Target, ferrous iron transport protein A from Flavobacteriales: MTTLLDLEIEKKAIILEVLPSPLSAKMAEMGIIEGEELSLTFKAPFGDPIAIEMNGSLLSLRKNEASLVKIQLI

Starting nanobody (VHH), numbered sequentially rather than by an antibody scheme: QVQLQESGGGLVQPGGSLRLSCTASESLRGIVIIGWYRQISGKERELVARIRIGSGKTDYSDSVKGRFTITRDNTKNTVYLQMNSLKRGDTAVYYCNAIRLSPDGLNDIWGQGTQVTVSS

The site lay across target strands carrying Glu10, Thr41, Phe42, Ile50, Ala51, Glu53 and Leu58 to Ser60, with loops around them. All structures and binding outcomes here were predicted, and none was measured.

In the starting design, the nanobody's CDR1 set Val32 against target Thr41, Phe42, Ala51 and Leu58. CDR2 faced the acidic residues, with Arg52 forming a salt bridge to target Glu53, and Ser55 and Lys57 meeting target Glu10. CDR3 supplied hydrophobic contacts through Ile99, Leu101 and Leu106. This design was the initial lead, and every substitution was made in the nanobody.

L106D, in CDR3, was expected to be a much weaker binder than the starting design. Leu106 had rested on target Leu58, Leu59 and Ser60, whereas the mutant could not be placed on the target with confidence. A short, charged aspartate is costly to bury and was probably a poor cover for this largely nonpolar stretch of strand.

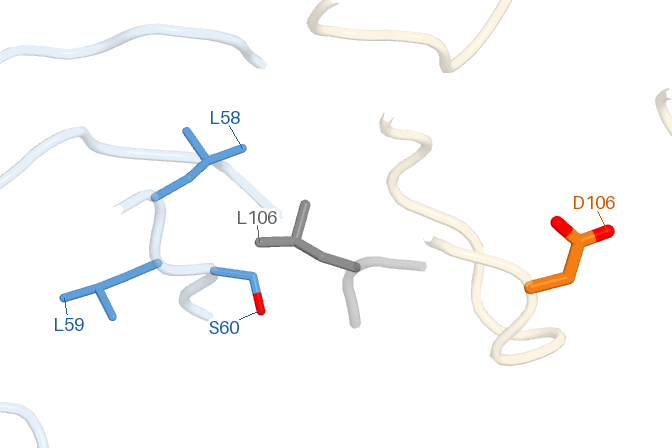
L106D overlaid on the starting pose near target Leu58, Leu59 and Ser60, with the old side chain gray, the new one orange and target residues blue. Only one of the repeated predictions is pictured each time, with dashes for its possible hydrogen bonds; the text follows the consensus of the predictions, so the two can differ.

I31V+G54S scored above the current lead in silico and replaced it. In CDR1, Val31 only grazed target Phe42, as Ile31 had. In CDR2, Gly54 had hardly reached target Ile9, but Ser54 sat against it. That added contact was a plausible source of the gain, although the two substitutions were not tested separately.

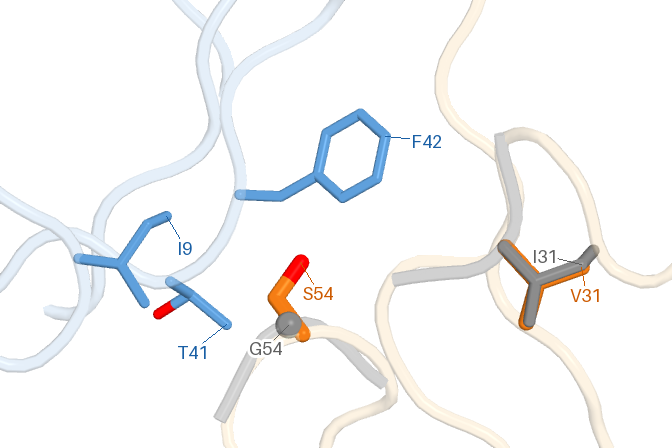
I31V and G54S beside target Ile9, Thr41 and Phe42.

With R52Y+G105D, predicted binding was sharply reduced, and no reliable pose emerged. Arg52 in CDR2 had lain against target Thr41 while pairing with Glu53, a salt bridge that neutral tyrosine cannot make. Gly105 in CDR3 had only brushed target Ser60, and aspartate added both bulk and charge there. Either change could have been responsible.

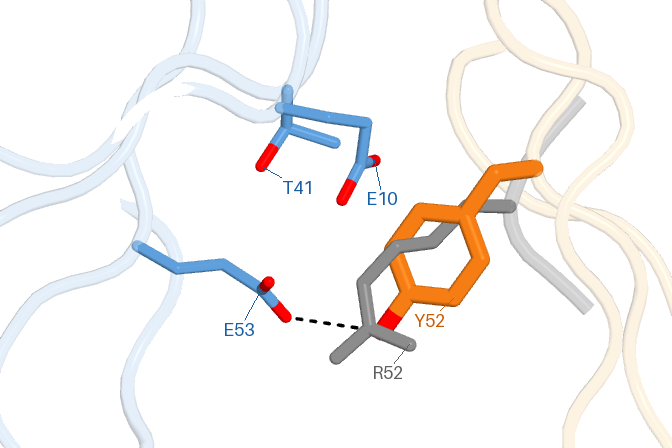
R52Y with target Glu10, Thr41 and Glu53.

I33V+G105L also underperformed badly in silico, leaving the binding mode uncertain. Ile33 in CDR1 had made marginal contact with target Leu58, and valine shortened it by one carbon. Leucine put a large side chain on position 105, next to target Ser60. Two poor mutants now shared the loss of Gly105, though each carried another substitution.

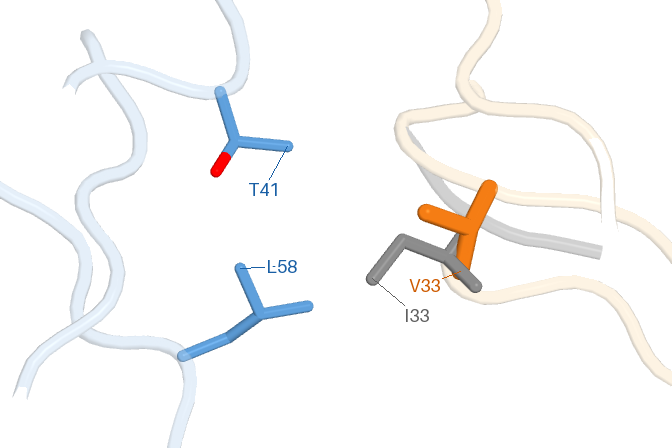
I33V near target Thr41 and Leu58.

P103I was predicted to strengthen binding and was carried forward. Pro103 in CDR3 had skimmed target Pro49 and Arg62, while Ile103 made fuller contact with Arg62. Arginine has a nonpolar stem beneath its charged tip, which could have offered isoleucine a surface to lean on. Removing the proline ring may also have let the loop adjust.

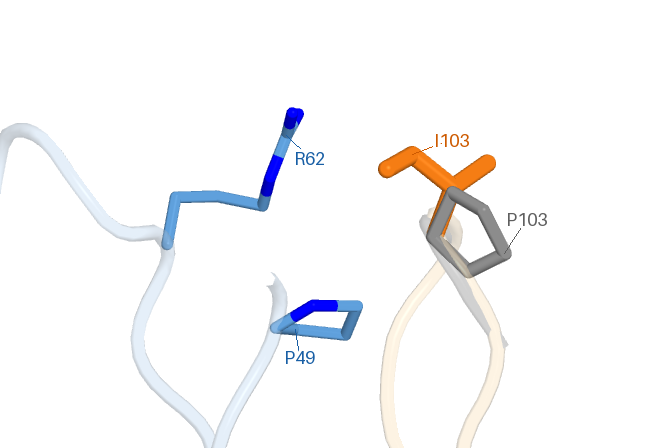
P103I beside target Pro49 and Arg62.

K57V+L106V scored far below the current lead, and its modelled placement was unreliable. Lys57 in CDR2 had lain along target Glu10, and valine removed both its reach and its positive charge. Val106 remained hydrophobic but was shorter than the leucine that had spanned target Leu58 to Ser60. Both ends of the interface changed, so the cause could not be assigned.

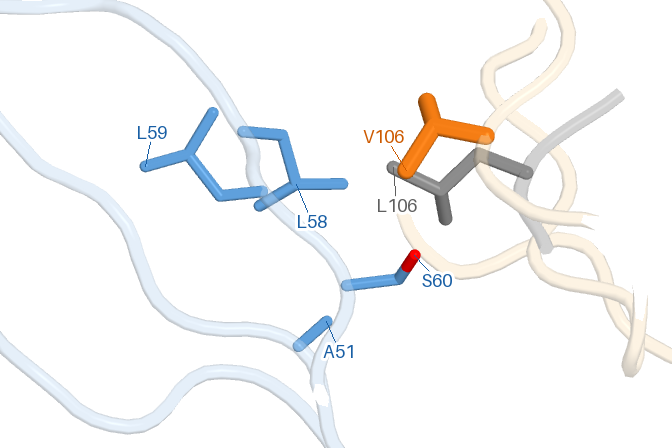
L106V with target Ala51, Leu58, Leu59 and Ser60.

L101Y+S102G was predicted to weaken binding severely, again without a well-defined complex. Leu101 in CDR3 had nestled among target Phe42, Pro49, Ile50 and Ala51, while Ser102 had only just reached Pro49. Tyrosine may have been too large for that hydrophobic recess, or glycine may have made the loop too flexible.

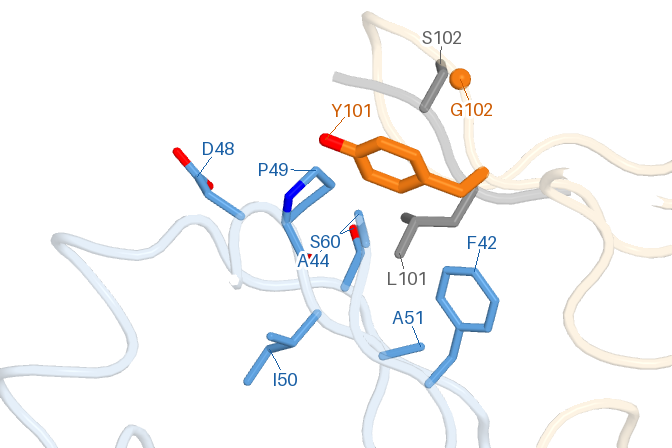
L101Y and S102G overlaid on the lead's pose near target Phe42, Pro49, Ile50 and Ala51.

G105S was expected to be a far weaker binder than the current lead. Ser105 made the same faint contact with target Ser60 as glycine had, and nanobody Asp104 even gained a contact with target Arg62, so the contacts did not explain the drop. With aspartate and leucine also appearing in poor mutants, the loop probably needed a backbone conformation here that glycine adopts most easily.

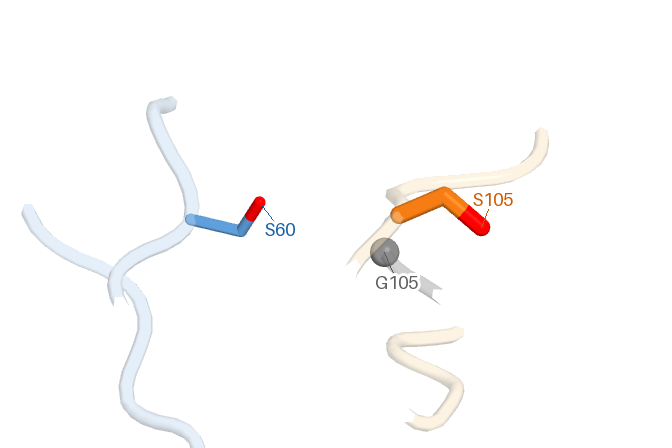
G105S next to target Ser60.

N107T+D108N underperformed the current lead in silico. Neither CDR3 position held a consistent target contact before or after. Elsewhere, nanobody Ile33 lost its packing against target Leu58, and nanobody Asp59 no longer sat near the like-charged target Glu53. The latter should have helped, so the net loss may have reflected an indirect change in how the loops were seated.

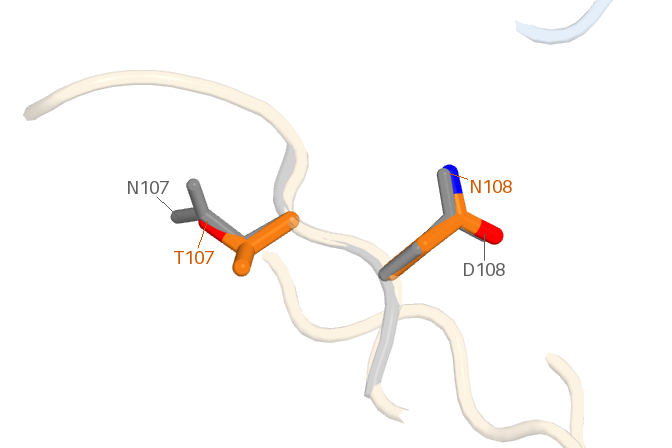
N107T and D108N, with no target residue close enough to be drawn.

Predicted binding was improved by K57R+S102Y, which became the current lead. Lys57 had simply rested against target Glu10, but Arg57 kept that contact and formed salt bridges to both Glu10 and Glu53. Its broad guanidinium group is well suited to engaging neighboring carboxylates. Tyr102, like serine, scarcely met target Pro49, so arginine was the likelier contributor, though it was not tested alone.

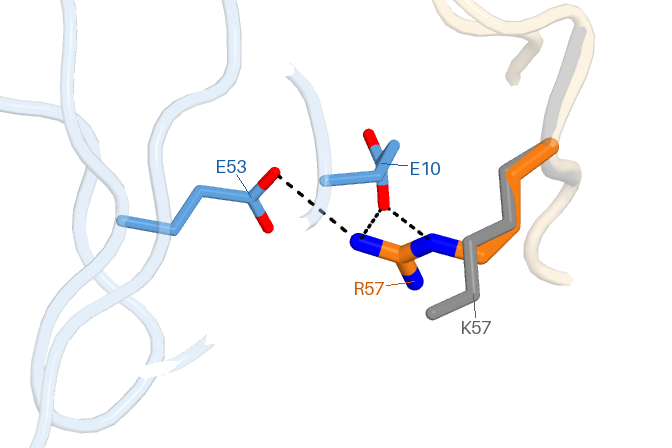
K57R with target Glu10 and Glu53.

R52N+S55R scored far below the new lead in silico. Asn52 made a hydrogen bond to target Glu10 but gave up arginine's contact with Thr41 and its salt bridge to Glu53. Arg55 lay against target Ile9 and Glu10 without the hydrogen bond that Ser55 had made to Glu10. The loop's net charge was unchanged, suggesting that the placement of charges and hydrogen bonds mattered more than their total.

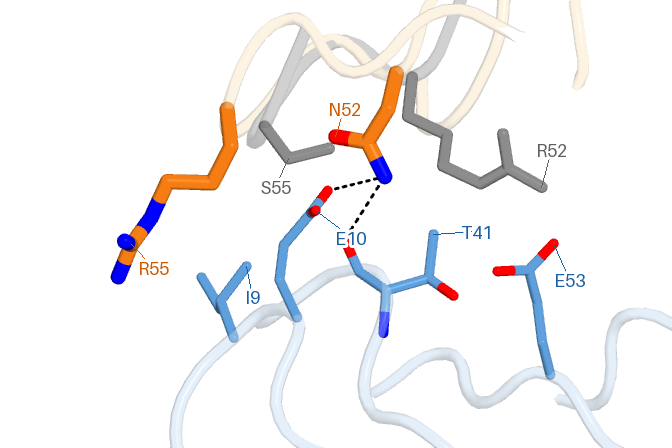
R52N and S55R among target Ile9, Glu10, Thr41 and Glu53.

L106I was predicted to weaken binding markedly. Leucine had covered target Leu58, Leu59 and Ser60, but isoleucine retained only Leu58, and nanobody Ile99 lost its own hold on that residue. The two isomers are similarly hydrophobic, yet isoleucine branches closer to the backbone. Together with the aspartate and valine mutants, this pointed to a need for leucine's particular shape.

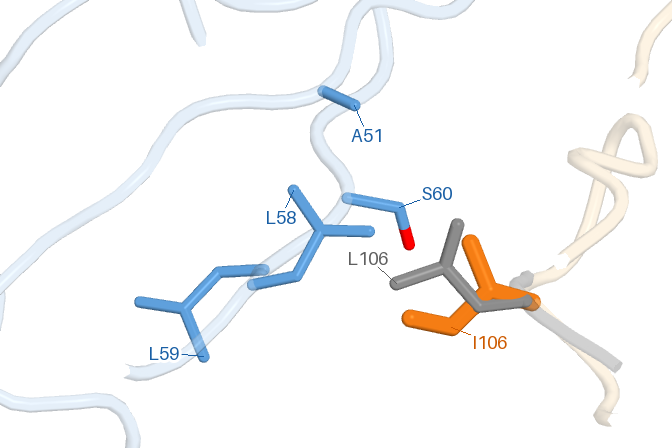
L106I with target Ala51, Leu58, Leu59 and Ser60.

For R52I+S55A, predicted binding was greatly reduced. Ile52 only grazed target Glu10 and Thr41 and could not pair with Glu53. Ala55 still touched Glu10 but had no hydroxyl to bond with it. The unchanged nanobody Arg57 also lost its salt bridge to Glu53, suggesting that these polar CDR2 contacts supported one another.

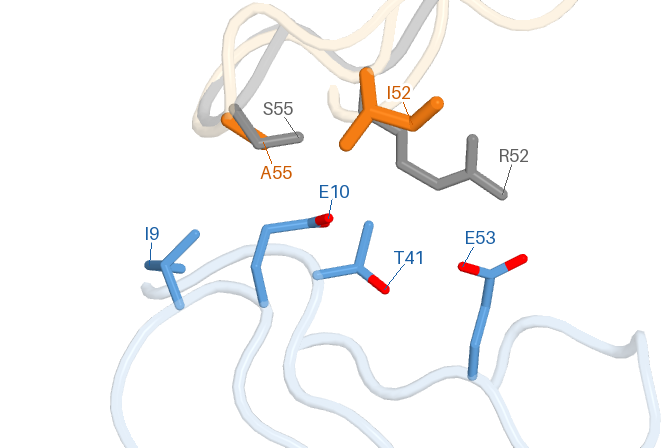
R52I and S55A near target Ile9, Glu10, Thr41 and Glu53.

I99S was expected to be a much weaker binder. Ile99 in CDR3 had pressed against target Leu58, which the small, polar serine could hardly reach. Since nanobody Val32 and Leu106 also met Leu58, the substitution probably opened a gap in a shared hydrophobic cluster.

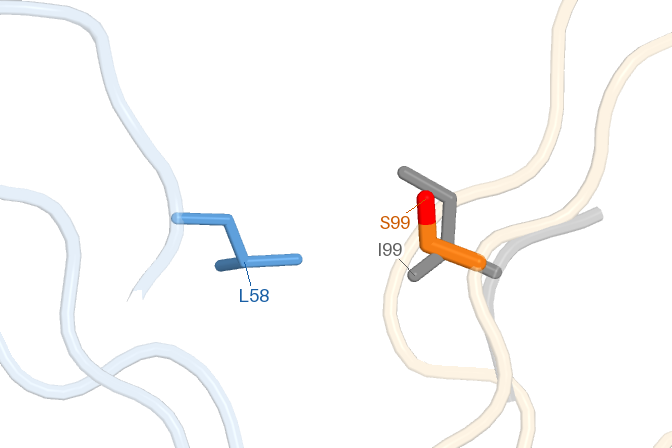
I99S beside target Leu58.

S54R+L101S fell far short of the current lead in silico and gave no trustworthy pose. Ser54 had fitted against target Ile9, where arginine added considerable length and a charge. Leu101 had contacted target Phe42, Pro49 and Ile50, a nonpolar surface that serine would cover poorly. The pairing left each substitution's share unresolved.

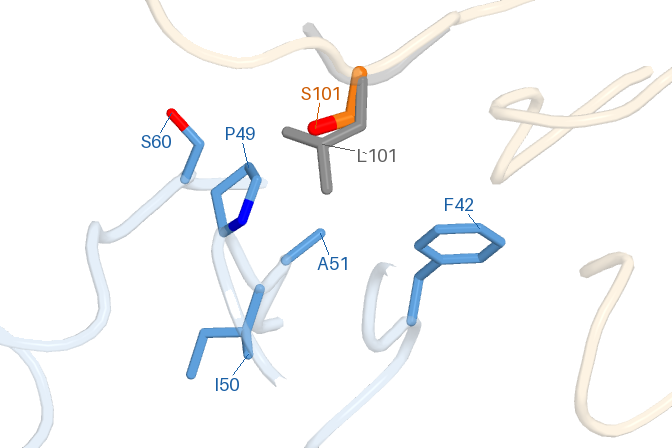
L101S overlaid on the lead's pose near target Phe42, Pro49, Ile50 and Ala51.

S54M+L101V was predicted to weaken binding. Met54 kept the contact with target Ile9 and extended to Phe42 and Lys43, while Val101 held Phe42 and Pro49 but lost Ile50. The extra reach at the edge may not have made up for a less filled recess. Every mutant that replaced Leu101 had fared worse, though always with a second substitution present.

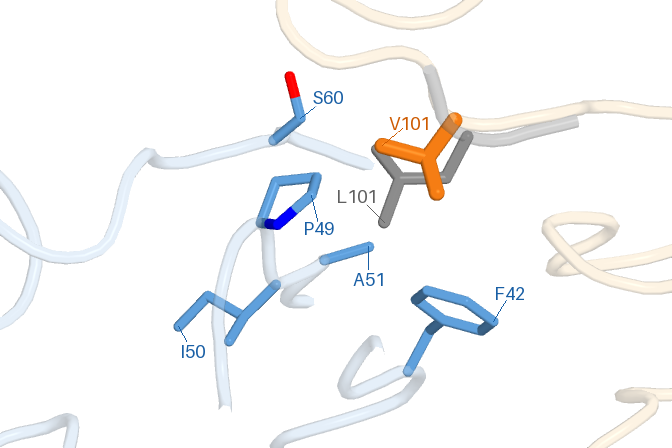
L101V with target Phe42, Pro49, Ile50 and Ala51.

Y102W scored below the current lead in silico. Tryptophan, like tyrosine, made only glancing contact with target Pro49, so the larger ring found little to cover. Nanobody Leu101 gained a contact with target Ala51, and the contacts offered no clear reason for the decline.

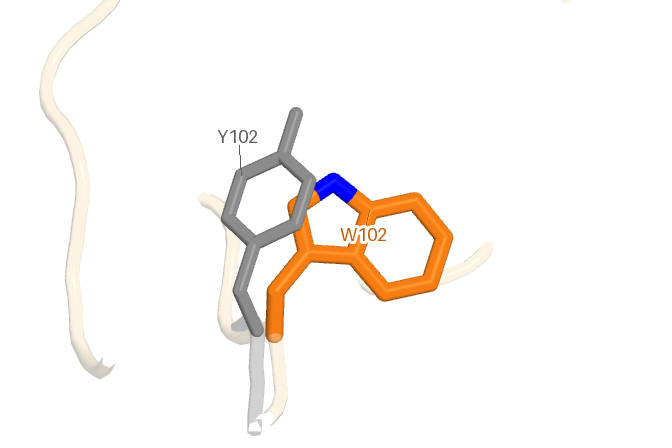
Y102W, with no target residue near enough to be shown.

With S54G+S55T, predicted binding dropped steeply. Gly54 gave up serine's packing against target Ile9, merely brushing it and Thr41. Thr55 stayed against target Glu10 but lost the hydrogen bond despite retaining a hydroxyl, and nanobody Arg57 lost its salt bridge to Glu53. Even these small changes seemed enough to shift CDR2, although their effects could not be separated.

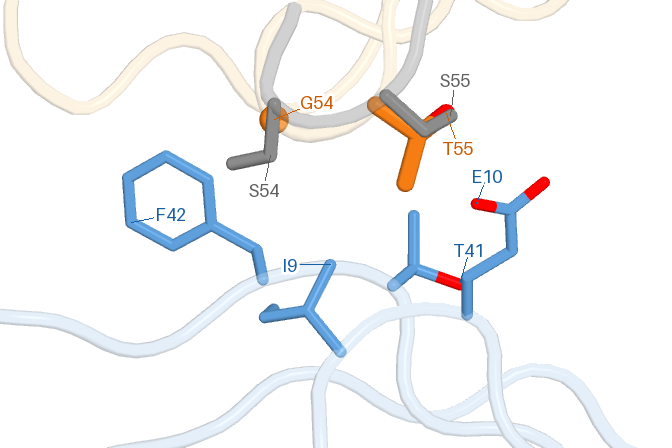
S54G and S55T near target Ile9, Glu10, Thr41 and Phe42.

R29I+G30H outperformed the current lead in silico and was kept. In CDR1, Arg29 had held no lasting contact and Gly30 had only skimmed target Phe42. Ile29 and His30 both settled against target Pro45, and nanobody Leu101 gained contact with target Ala51. A branched hydrocarbon and a flat imidazole both suit proline's nonpolar ring, so the pair probably helped by widening the interface.

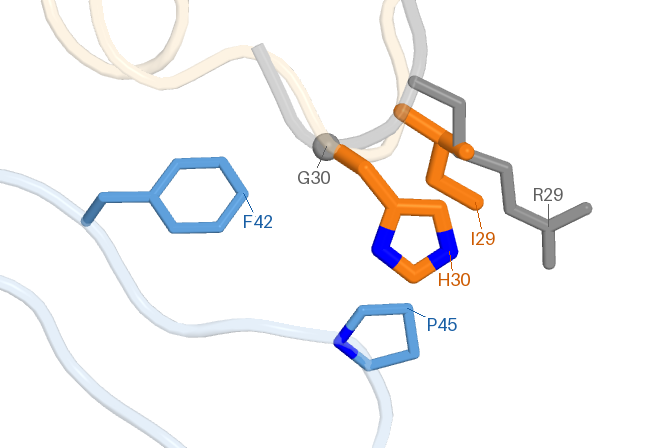
R29I and G30H beside target Phe42 and Pro45.

That mutant was the best design overall, combining R29I+G30H+I31V+G54S+K57R+S102Y+P103I. It had a confidently modelled interface and was predicted to bind much more strongly than the starting nanobody.

Final sequence: QVQLQESGGGLVQPGGSLRLSCTASESLIHVVIIGWYRQISGKERELVARIRISSGRTDYSDSVKGRFTITRDNTKNTVYLQMNSLKRGDTAVYYCNAIRLYIDGLNDIWGQGTQVTVSS

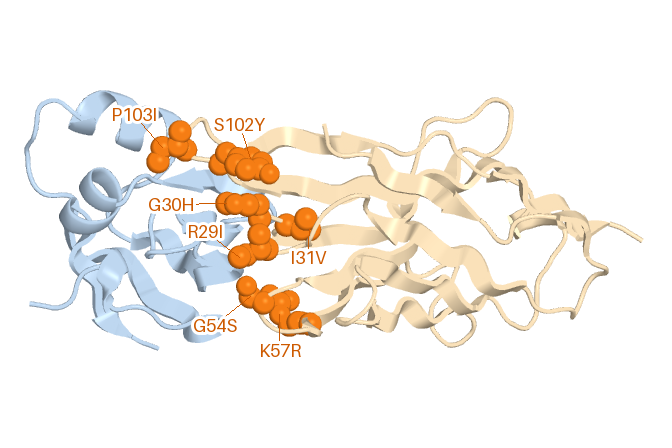
The whole final complex, with the target pale blue, the nanobody pale orange and side chains that differ from the start as orange spheres.

For this target, the predictions favored a closely fitted aliphatic center. Nanobody Val32, which was never varied, joined Ile99 and Leu106 around target Leu58, while Leu101 lay among target Phe42, Pro49, Ile50 and Ala51. Beside that center, target Glu10 and Glu53 were best met by arginines at nanobody positions 52 and 57 and a hydrogen-bonding serine at 55. The gains came with added contacts around the rim: nanobody Ser54 on target Ile9, Ile103 on target Arg62, Ile29 and His30 on target Pro45, and the Arg57 salt bridges. Of these substitutions, only P103I was tested alone.

The predictions disfavored a small polar residue at nanobody position 99, any replacement tried for Gly105 or Leu106, and tryptophan at 102. Mutants that altered Arg52, Ser55, Leu101 or the Asn107 and Asp108 pair also did worse, though only as double substitutions. The favored approach was to preserve the hydrophobic center and the glycine in CDR3, pair the target's glutamates with well-placed arginines, and add contacts at the edges.